Scientist: The target is a bacterial enoyl-CoA hydratase/isomerase family protein: MVSAFDLVVCGESAKFTMAYTRAGVTPDGTSSYFLARHIGLRRMLDLTLTNRVLSAQEAEQWGLVNRVVADDQVDQVTADLATQLARGPSWALGHAKRIIYSGCDTPLEQAAELEGVTITTAMSRRDGREGIAAFVEKRLPKFDGG

The starting minibinder is: LLSDLFRKYPVVIAVIQPAEDEDGDKETLIRLYYIDDGDISVSEFNESSSDESEDEREAYRFFSSFFTVNN

Backbone model:
């Protein structure tokens, strides 16, 4: 479902609709649960009940997609983003993602506890030590996933 | 099920594009970039794809019902 993808990129020509009710059926794939959380109740009701077509720009403004680029730049922009993230601190990226998703349905005190344990662990790892050292030394860090 | 896909990789990027099948009918193409420890793995799939995991096929069904290819 939508929450399985951390970042969504599309071209300017992309359009989005919830066609379920146009076909006389109801949403599936837990889309009604997660999409309302992404774009808000009113926008989700509009999309689902009216079957209106969103432009790519509207989808970006609504928070349904992260980036909209020219159609012929989608592959290059996505490859550049993927390369940037692949050179990043993979453990920290993955665990930051976990904190964010968990926080969506966890009481504040529990979310803060997970966050605190996670940053303590991250700082003790090789990438965490490299990141701090690079910051102090005013240089670019070199992460290897350690 | 999709949580397994999410948990395997630090970051997953989805590209969603309009496309046409071999017969010229409208379809949705999904390209996934799986990112881990300096590695980038790419999968493309549509309605006719047969090599995708159950998680990837479920994602295709979801996005294809949501993504509209224009007239």
């Amino acid at each position: 479902m939508v929450s399985a993808f951390d970042l969504v990129v599309c071209g300017e020509s992309a359009k989005f609709t919830m066609a379920y009710t146009r076909a006389g059926v109801t949403p599936d794939g837990t889309s009604s649960y997660f999409l309302a959380r992404h774009i808000g109740l009113r926008r989700m009701l509009d999309l689902t009940l009216t079957n209106r077509v969103l432009s790519a720009q509207e989808a970006e403004q609504w928070g349904l997609v992260n980036r909209v680029v020219a159609d012929d730049q989608v592959d290059q922009v996505t490859a550049d983003l993927a390369t940037q993230l692949a050179r990043g601190p993979s453990w920290a990226l993955g665990h930051a993602k976990r904190i964010i998703y968990s926080g969506c349905d966890t009481p504040l005190e529990q979310a803060a506890e997970l966050e605190g344990v996670t940053i303590t662990t991250a700082m003790s790892r090789r990438d965490g030590r490299e990141g701090i050292a690079a910051f102090v030394e005013k240089r670019l860090p070199k992460f290897d996933g350690g | 099920l999709l949580s397994d896909l999410f948990r395997k990789y630090p970051v997953v990027i989805a590209v969603i594009q309009p496309a046409e099948d071999e017969d010229g009918d409208k379809e949705t193409l999904i390209r996934l970039y799986y990112i881990d420890d300096g590695d980038i793995s790419v999968s493309e799939f549509n309605e006719s794809s047969s090599d995708e995991s159950e998680d990837e096929r479920e994602a295709y069904r979801f996005f294809s019902s949501f993504f509209t290819v224009n007239n």

Where do they meet?

Colleague: The binder's first strand pairs with target D6, L7 and V9. Its sheet covers the target helix bearing T78, A82 and L85, and its second helix reaches target F5 and M18. All structures and binding outcomes here are predicted, not measured.

Scientist: The starting design is our reference, the best so far. What about L5W+F6M+A14I+F67M? Binder L5 has no steady contact, F6 touches target A4 and K97, A14 target F5, L7 and V9, and F67 target F16.

Colleague: The predicted effect is negative. I14 adds target V8, but M6 and M67 change partners. Losing two aromatic rings may outweigh the gain.

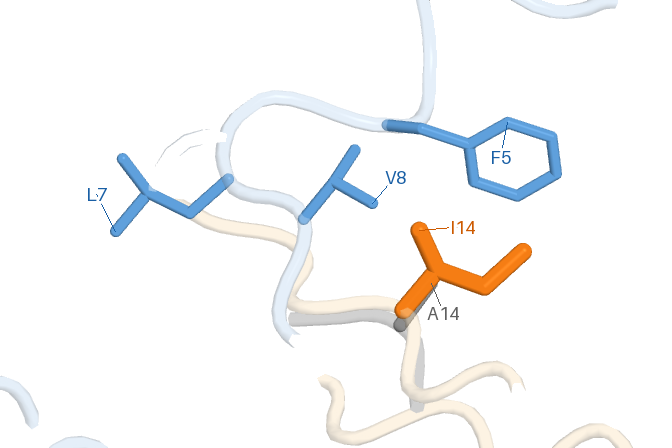
A14I near target F5, L7 and V8, with the old side chain gray, the new orange and the target blue. Only one of the repeated predictions is pictured each time, with dashes for its possible hydrogen bonds; a bond that most other predictions lack is treated as absent in the text.

Scientist: And P10Q+I16P+I35V+F66I? In order, the old residues touch target S90 and K97; V9; the A82 helix; and a patch around M18, L35 and L64.

Colleague: The modelled interaction gets much stronger, making this the reference. I66 adds target F16, suggesting a branched aliphatic suits that greasy patch, though credit is shared. V35 keeps its contacts, Q10 retains only K97, and P16 gives up backbone bonding.

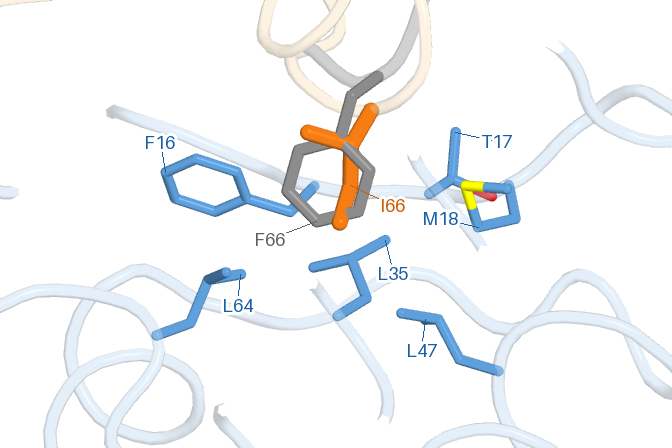
F66I among target F16, M18, L35 and L64.

Scientist: How about Y9H+A14T? Binder Y9 now lies against target G94, H95 and R98, and A14 against target F5.

Colleague: It comes out behind in the prediction. H9 loses R98, and T14 trades F5 for a hydrogen bond to target A4's backbone, perhaps poor compensation for nonpolar packing.

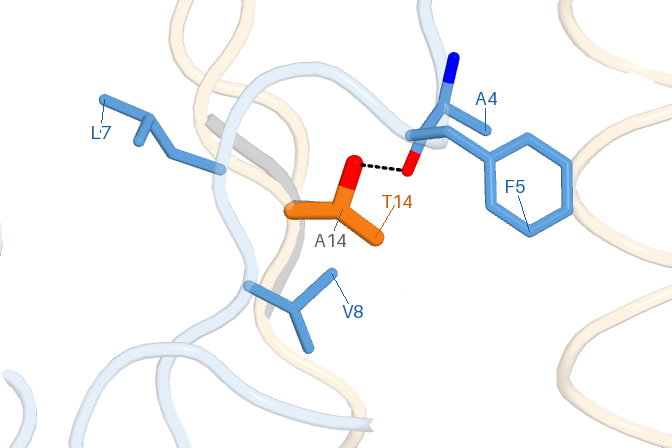
A14T beside target A4 and F5.

Scientist: What of V12G+A14P+D37N+T68V? Binder V12 and A14 pair with the target strand, D37 grazes target S90, and T68 holds target K15.

Colleague: The predicted effect is strongly negative, with no reliable placement. Glycine is flexible and proline lacks a backbone NH, so strand pairing may fail.

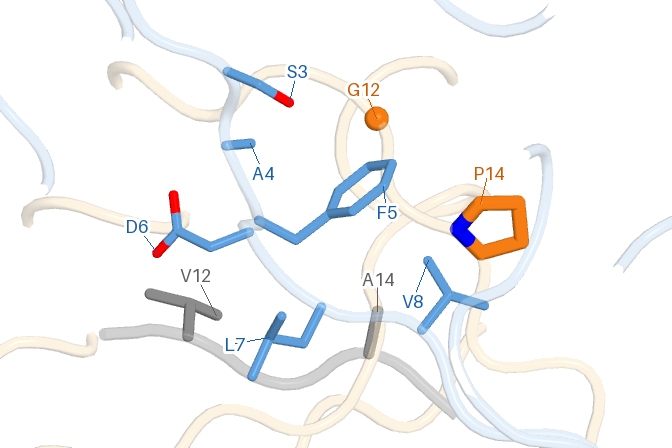
A14P and V12G overlaid on the earlier pose, by target F5, D6 and L7.

Scientist: And V12L+D55S? Binder V12 rests on target F5, and D55 on target A4.

Colleague: This is predicted to weaken binding. L12 keeps its contacts, while S55 hardly reaches A4. That loss, or leucine's lower preference for strands, could be responsible.

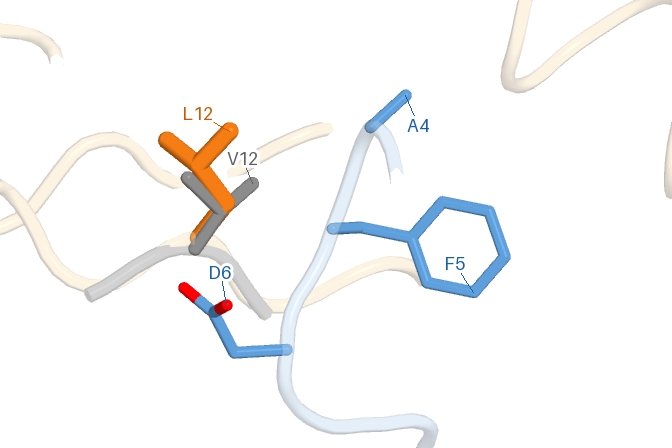
V12L near target F5 and D6.

Scientist: What about R31M+I40T+F63K+F67Y? Binder R31 forms a salt bridge with target D75, I40 touches the A82 helix, F63 target F5 and V8, and F67 target A14 and F16.

Colleague: It falls far behind in the prediction, without a dependable pose. Removing the salt bridge and making nonpolar contacts more polar could both hurt.

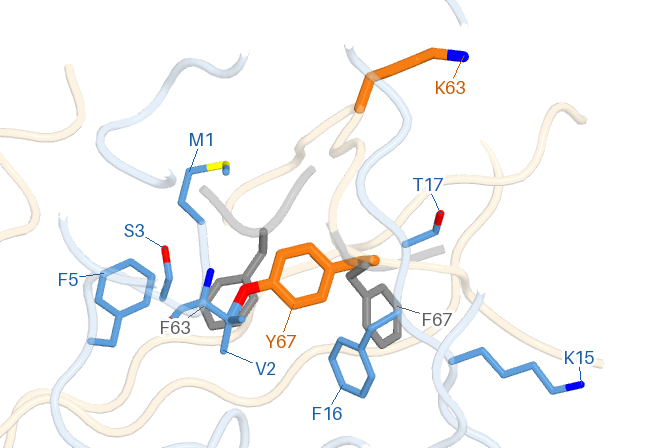
F67Y and F63K near target F5 and F16.

Scientist: And V11N+Y33D? Binder V11 covers target L85, and Y33 target T78 and A82.

Colleague: The modelled interaction gets much weaker, and its geometry is uncertain. Burying these polar replacements probably costs too much lost contact with water.

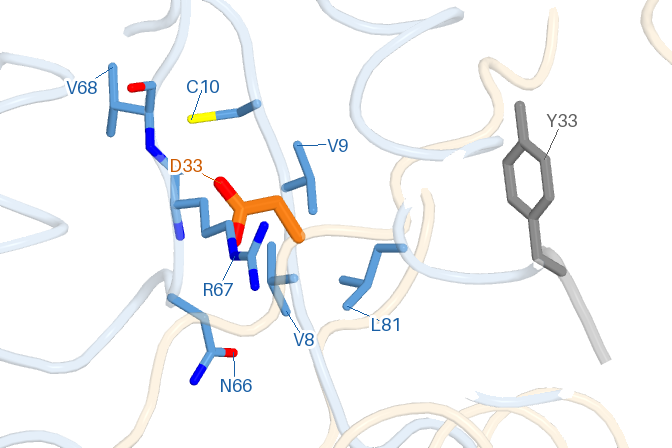
Y33D overlaid on the earlier pose, with target V9 and L81.

Scientist: How does D37E+I66T fare? Binder D37 skims target S90, while I66 fills the patch around target M18.

Colleague: The predicted effect is negative. E37 remains peripheral, but T66 keeps only M18 and the backbone bond to target T17. Threonine seems too small and polar here.

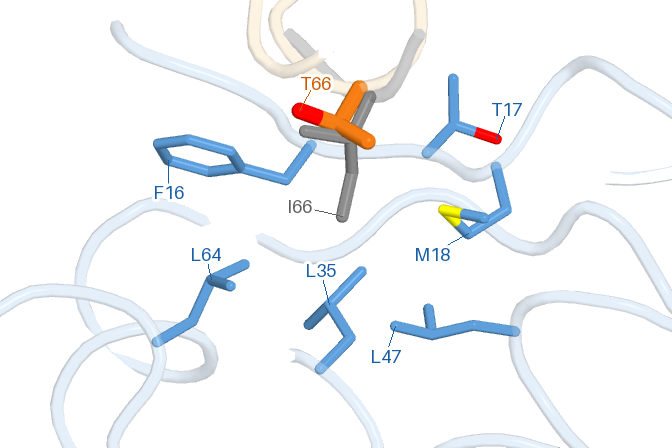
I66T among target F16, M18, L35 and L47.

Scientist: What about Y9E+F62N? Binder Y9 touches target G94, H95 and R98, and F62 target F5 and L35.

Colleague: It is predicted to weaken binding greatly. E9 retains only H95, and N62 merely brushes target M1. Binder I66 also loses contacts, so F62's ring may support a shared hydrophobic cluster.

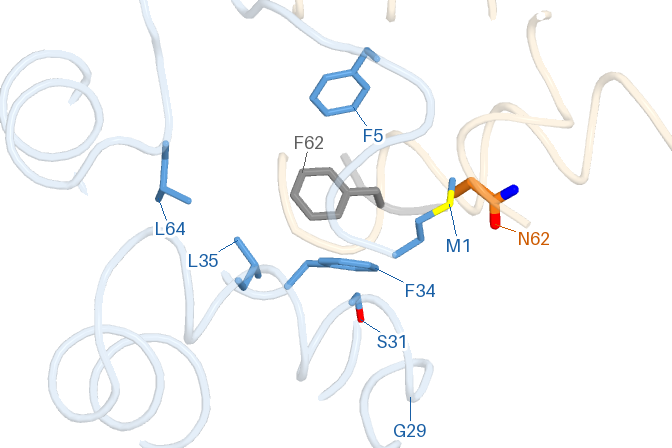
F62N near target M1, F5 and L35.

Scientist: And Y9R+I40V? Binder Y9 has those same partners, and I40 spans target A82, T83 and A86.

Colleague: The prediction is about level, so the reference stays. R9 approaches the like-charged target R125, and V40 keeps only A82. The contacts don't explain this tolerance.

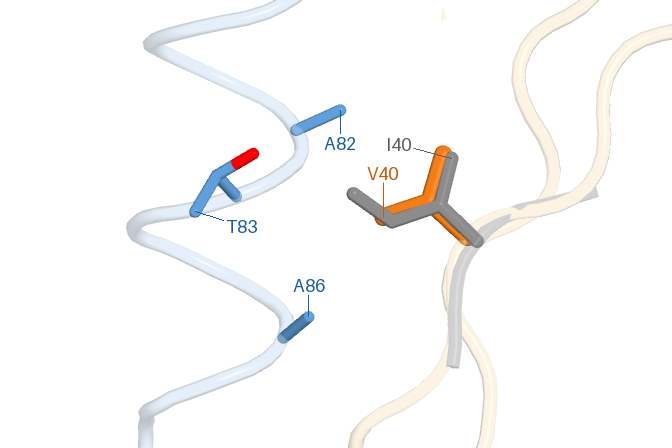
I40V beside target A82, T83 and A86.

Scientist: What of T68V+V69P? Binder T68 packs and backbone-bonds with target K15, while V69 has no lasting contact.

Colleague: It comes out ahead in the prediction and becomes the reference. V68 keeps K15 and adds target F16 and T17, plausibly because a methyl replaces the hydroxyl. P69 stays off the target but might stiffen the tail.

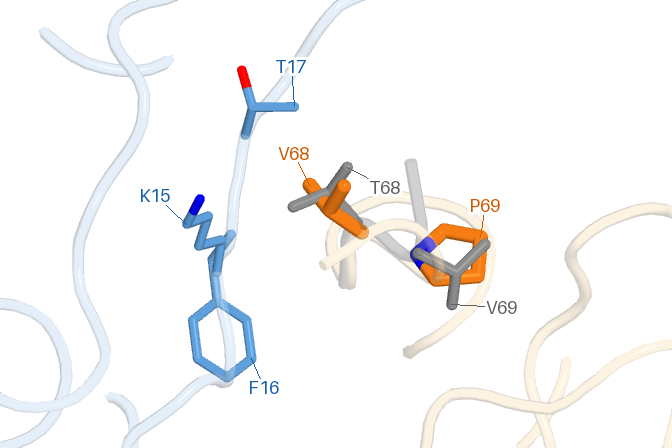
T68V and V69P by target K15, F16 and T17.

Scientist: And Y9I+V12P+I13V+A14P? Binder Y9 touches target G94 and R98, V12 and A14 pair with the target strand, and I13 sits among target L7, L81 and L85.

Colleague: The predicted effect is heavily negative, with no trustworthy pose. Two prolines probably disrupt the backbone hydrogen bonds.

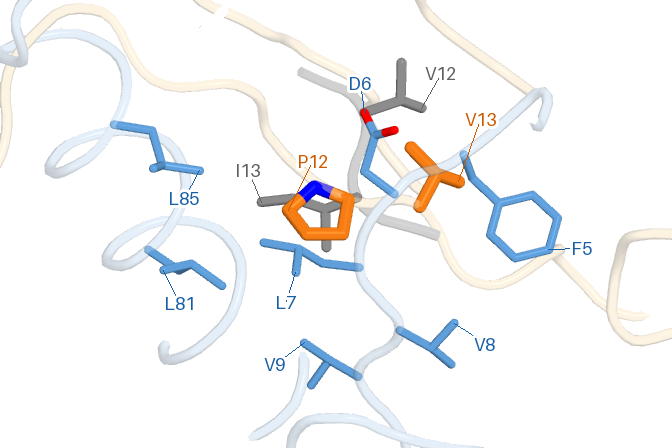
V12P and I13V overlaid on the earlier pose, near target D6, L7 and L85.

Scientist: How about Q10Y+V15F+Q17K+E58L? Binder Q10 bonds to target K97, V15 touches target T78, Q17 grazes target D75, and E58 bonds to target A4's backbone.

Colleague: The modelled interaction gets far weaker, leaving placement unresolved. The added rings may crowd the interface, and leucine cannot make E58's hydrogen bond.

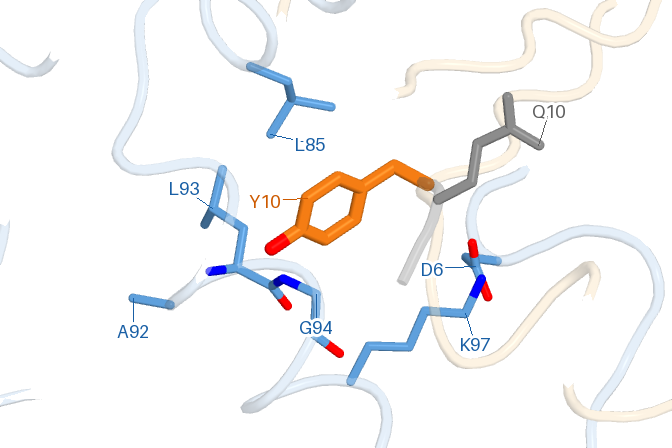
Q10Y overlaid on the earlier pose, near target L93 and K97.

Scientist: And A14P+I40V? Binder A14 backbone-bonds with target L7 and V9, and I40 lies on the A82 helix.

Colleague: It lands far behind in the prediction, with no convincing pose. I40V was tolerated alongside Y9R, so proline is the likelier cause.

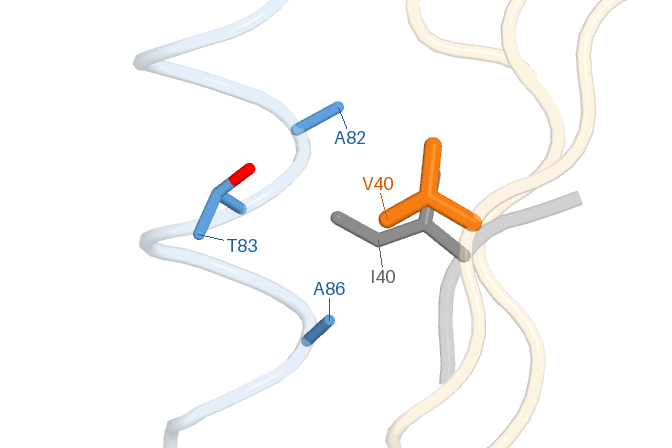
I40V against target A82, T83 and A86.

Scientist: What about A14P+A59V? Both binder alanines touch target F5.

Colleague: This is predicted to weaken binding sharply, again without a reliable pose. Valine might crowd F5, but every trial containing A14P has gone this way, pointing to broken pairing.

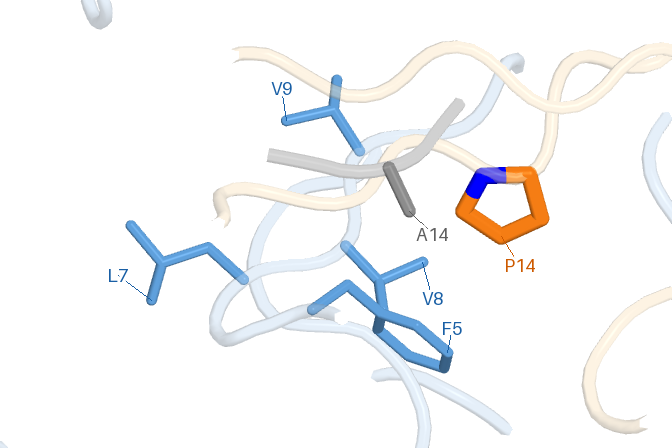
A14P overlaid on the earlier pose, beside target F5, L7 and V9.

Scientist: And V12A+V15F? Binder V12 meets target F5, D6 and L7, and V15 target T78.

Colleague: The predicted effect is strongly negative, and no clear pose emerges. Alanine offers less packing, and phenylalanine, present in an earlier large drop, may not fit.

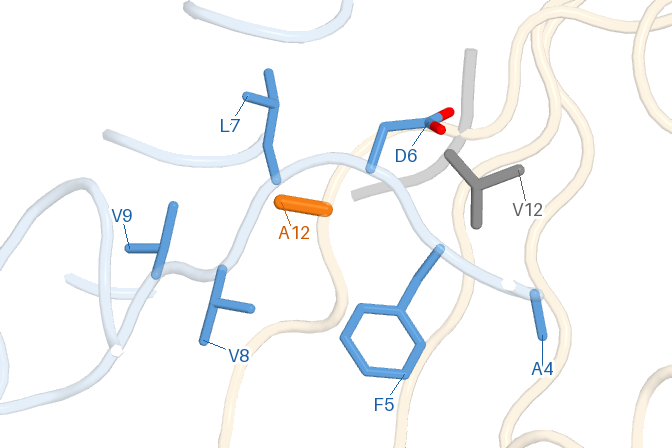
V12A overlaid on the earlier pose, by target F5, D6 and L7.

Scientist: What of I13L+A14I+A59S+F63Y? Binder I13 touches target L7 and the A82 helix, while A14, A59 and F63 all meet target F5.

Colleague: The modelled interaction gets much weaker. L13 gains target V9 but loses A82 and L85. I14 adds target V8, S59 keeps F5, and Y63 leaves F5 for target L64. Binder D55 and E58 lose contacts with target A4, suggesting the second helix shifts.

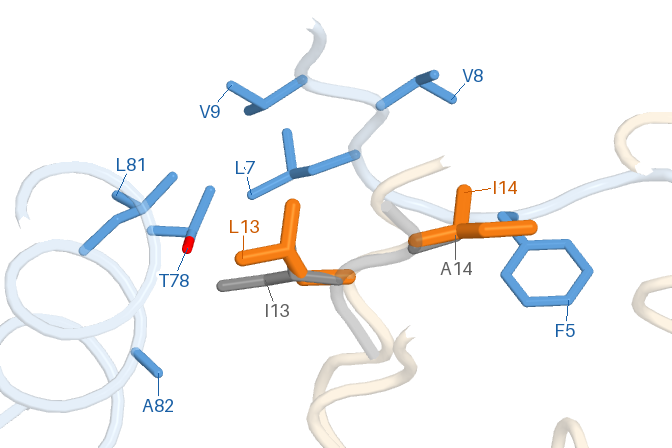
I13L and A14I among target F5, V8, L81 and A82.

Scientist: Which design is best overall?

Colleague: The one carrying P10Q+I16P+I35V+F66I and T68V+V69P, far ahead of the start in the prediction, with a confidently modelled interface: LLSDLFRKYQVVIAVPQPAEDEDGDKETLIRLYYVDDGDISVSEFNESSSDESEDEREAYRFFSSIFVPNN

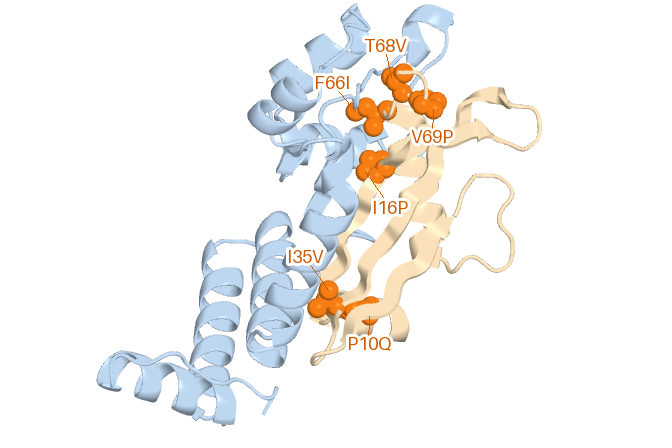
The final complex, with the target pale blue, the binder pale orange and changed side chains as orange spheres.

Scientist: So what does this target want?

Colleague: The predictions favor a paired strand flanked by nonpolar packing, though grouped swaps leave individual contributions uncertain. On the binder, that means V12 and a small A14 pairing with target D6, L7 and V9. I13, a compact V15, Y33 and V35 cover the A82 helix, with R31 opposite target D75. Aromatic F62 and F63 meet target F5, while branched I66 and V68 pack around target F16.

They disfavor proline at binder positions 12 and 14, extra bulk at 14 and 15, and polar replacements at 33, 62, 63 and 66. Proline is accommodated at 16 and 69, outside the central pairing.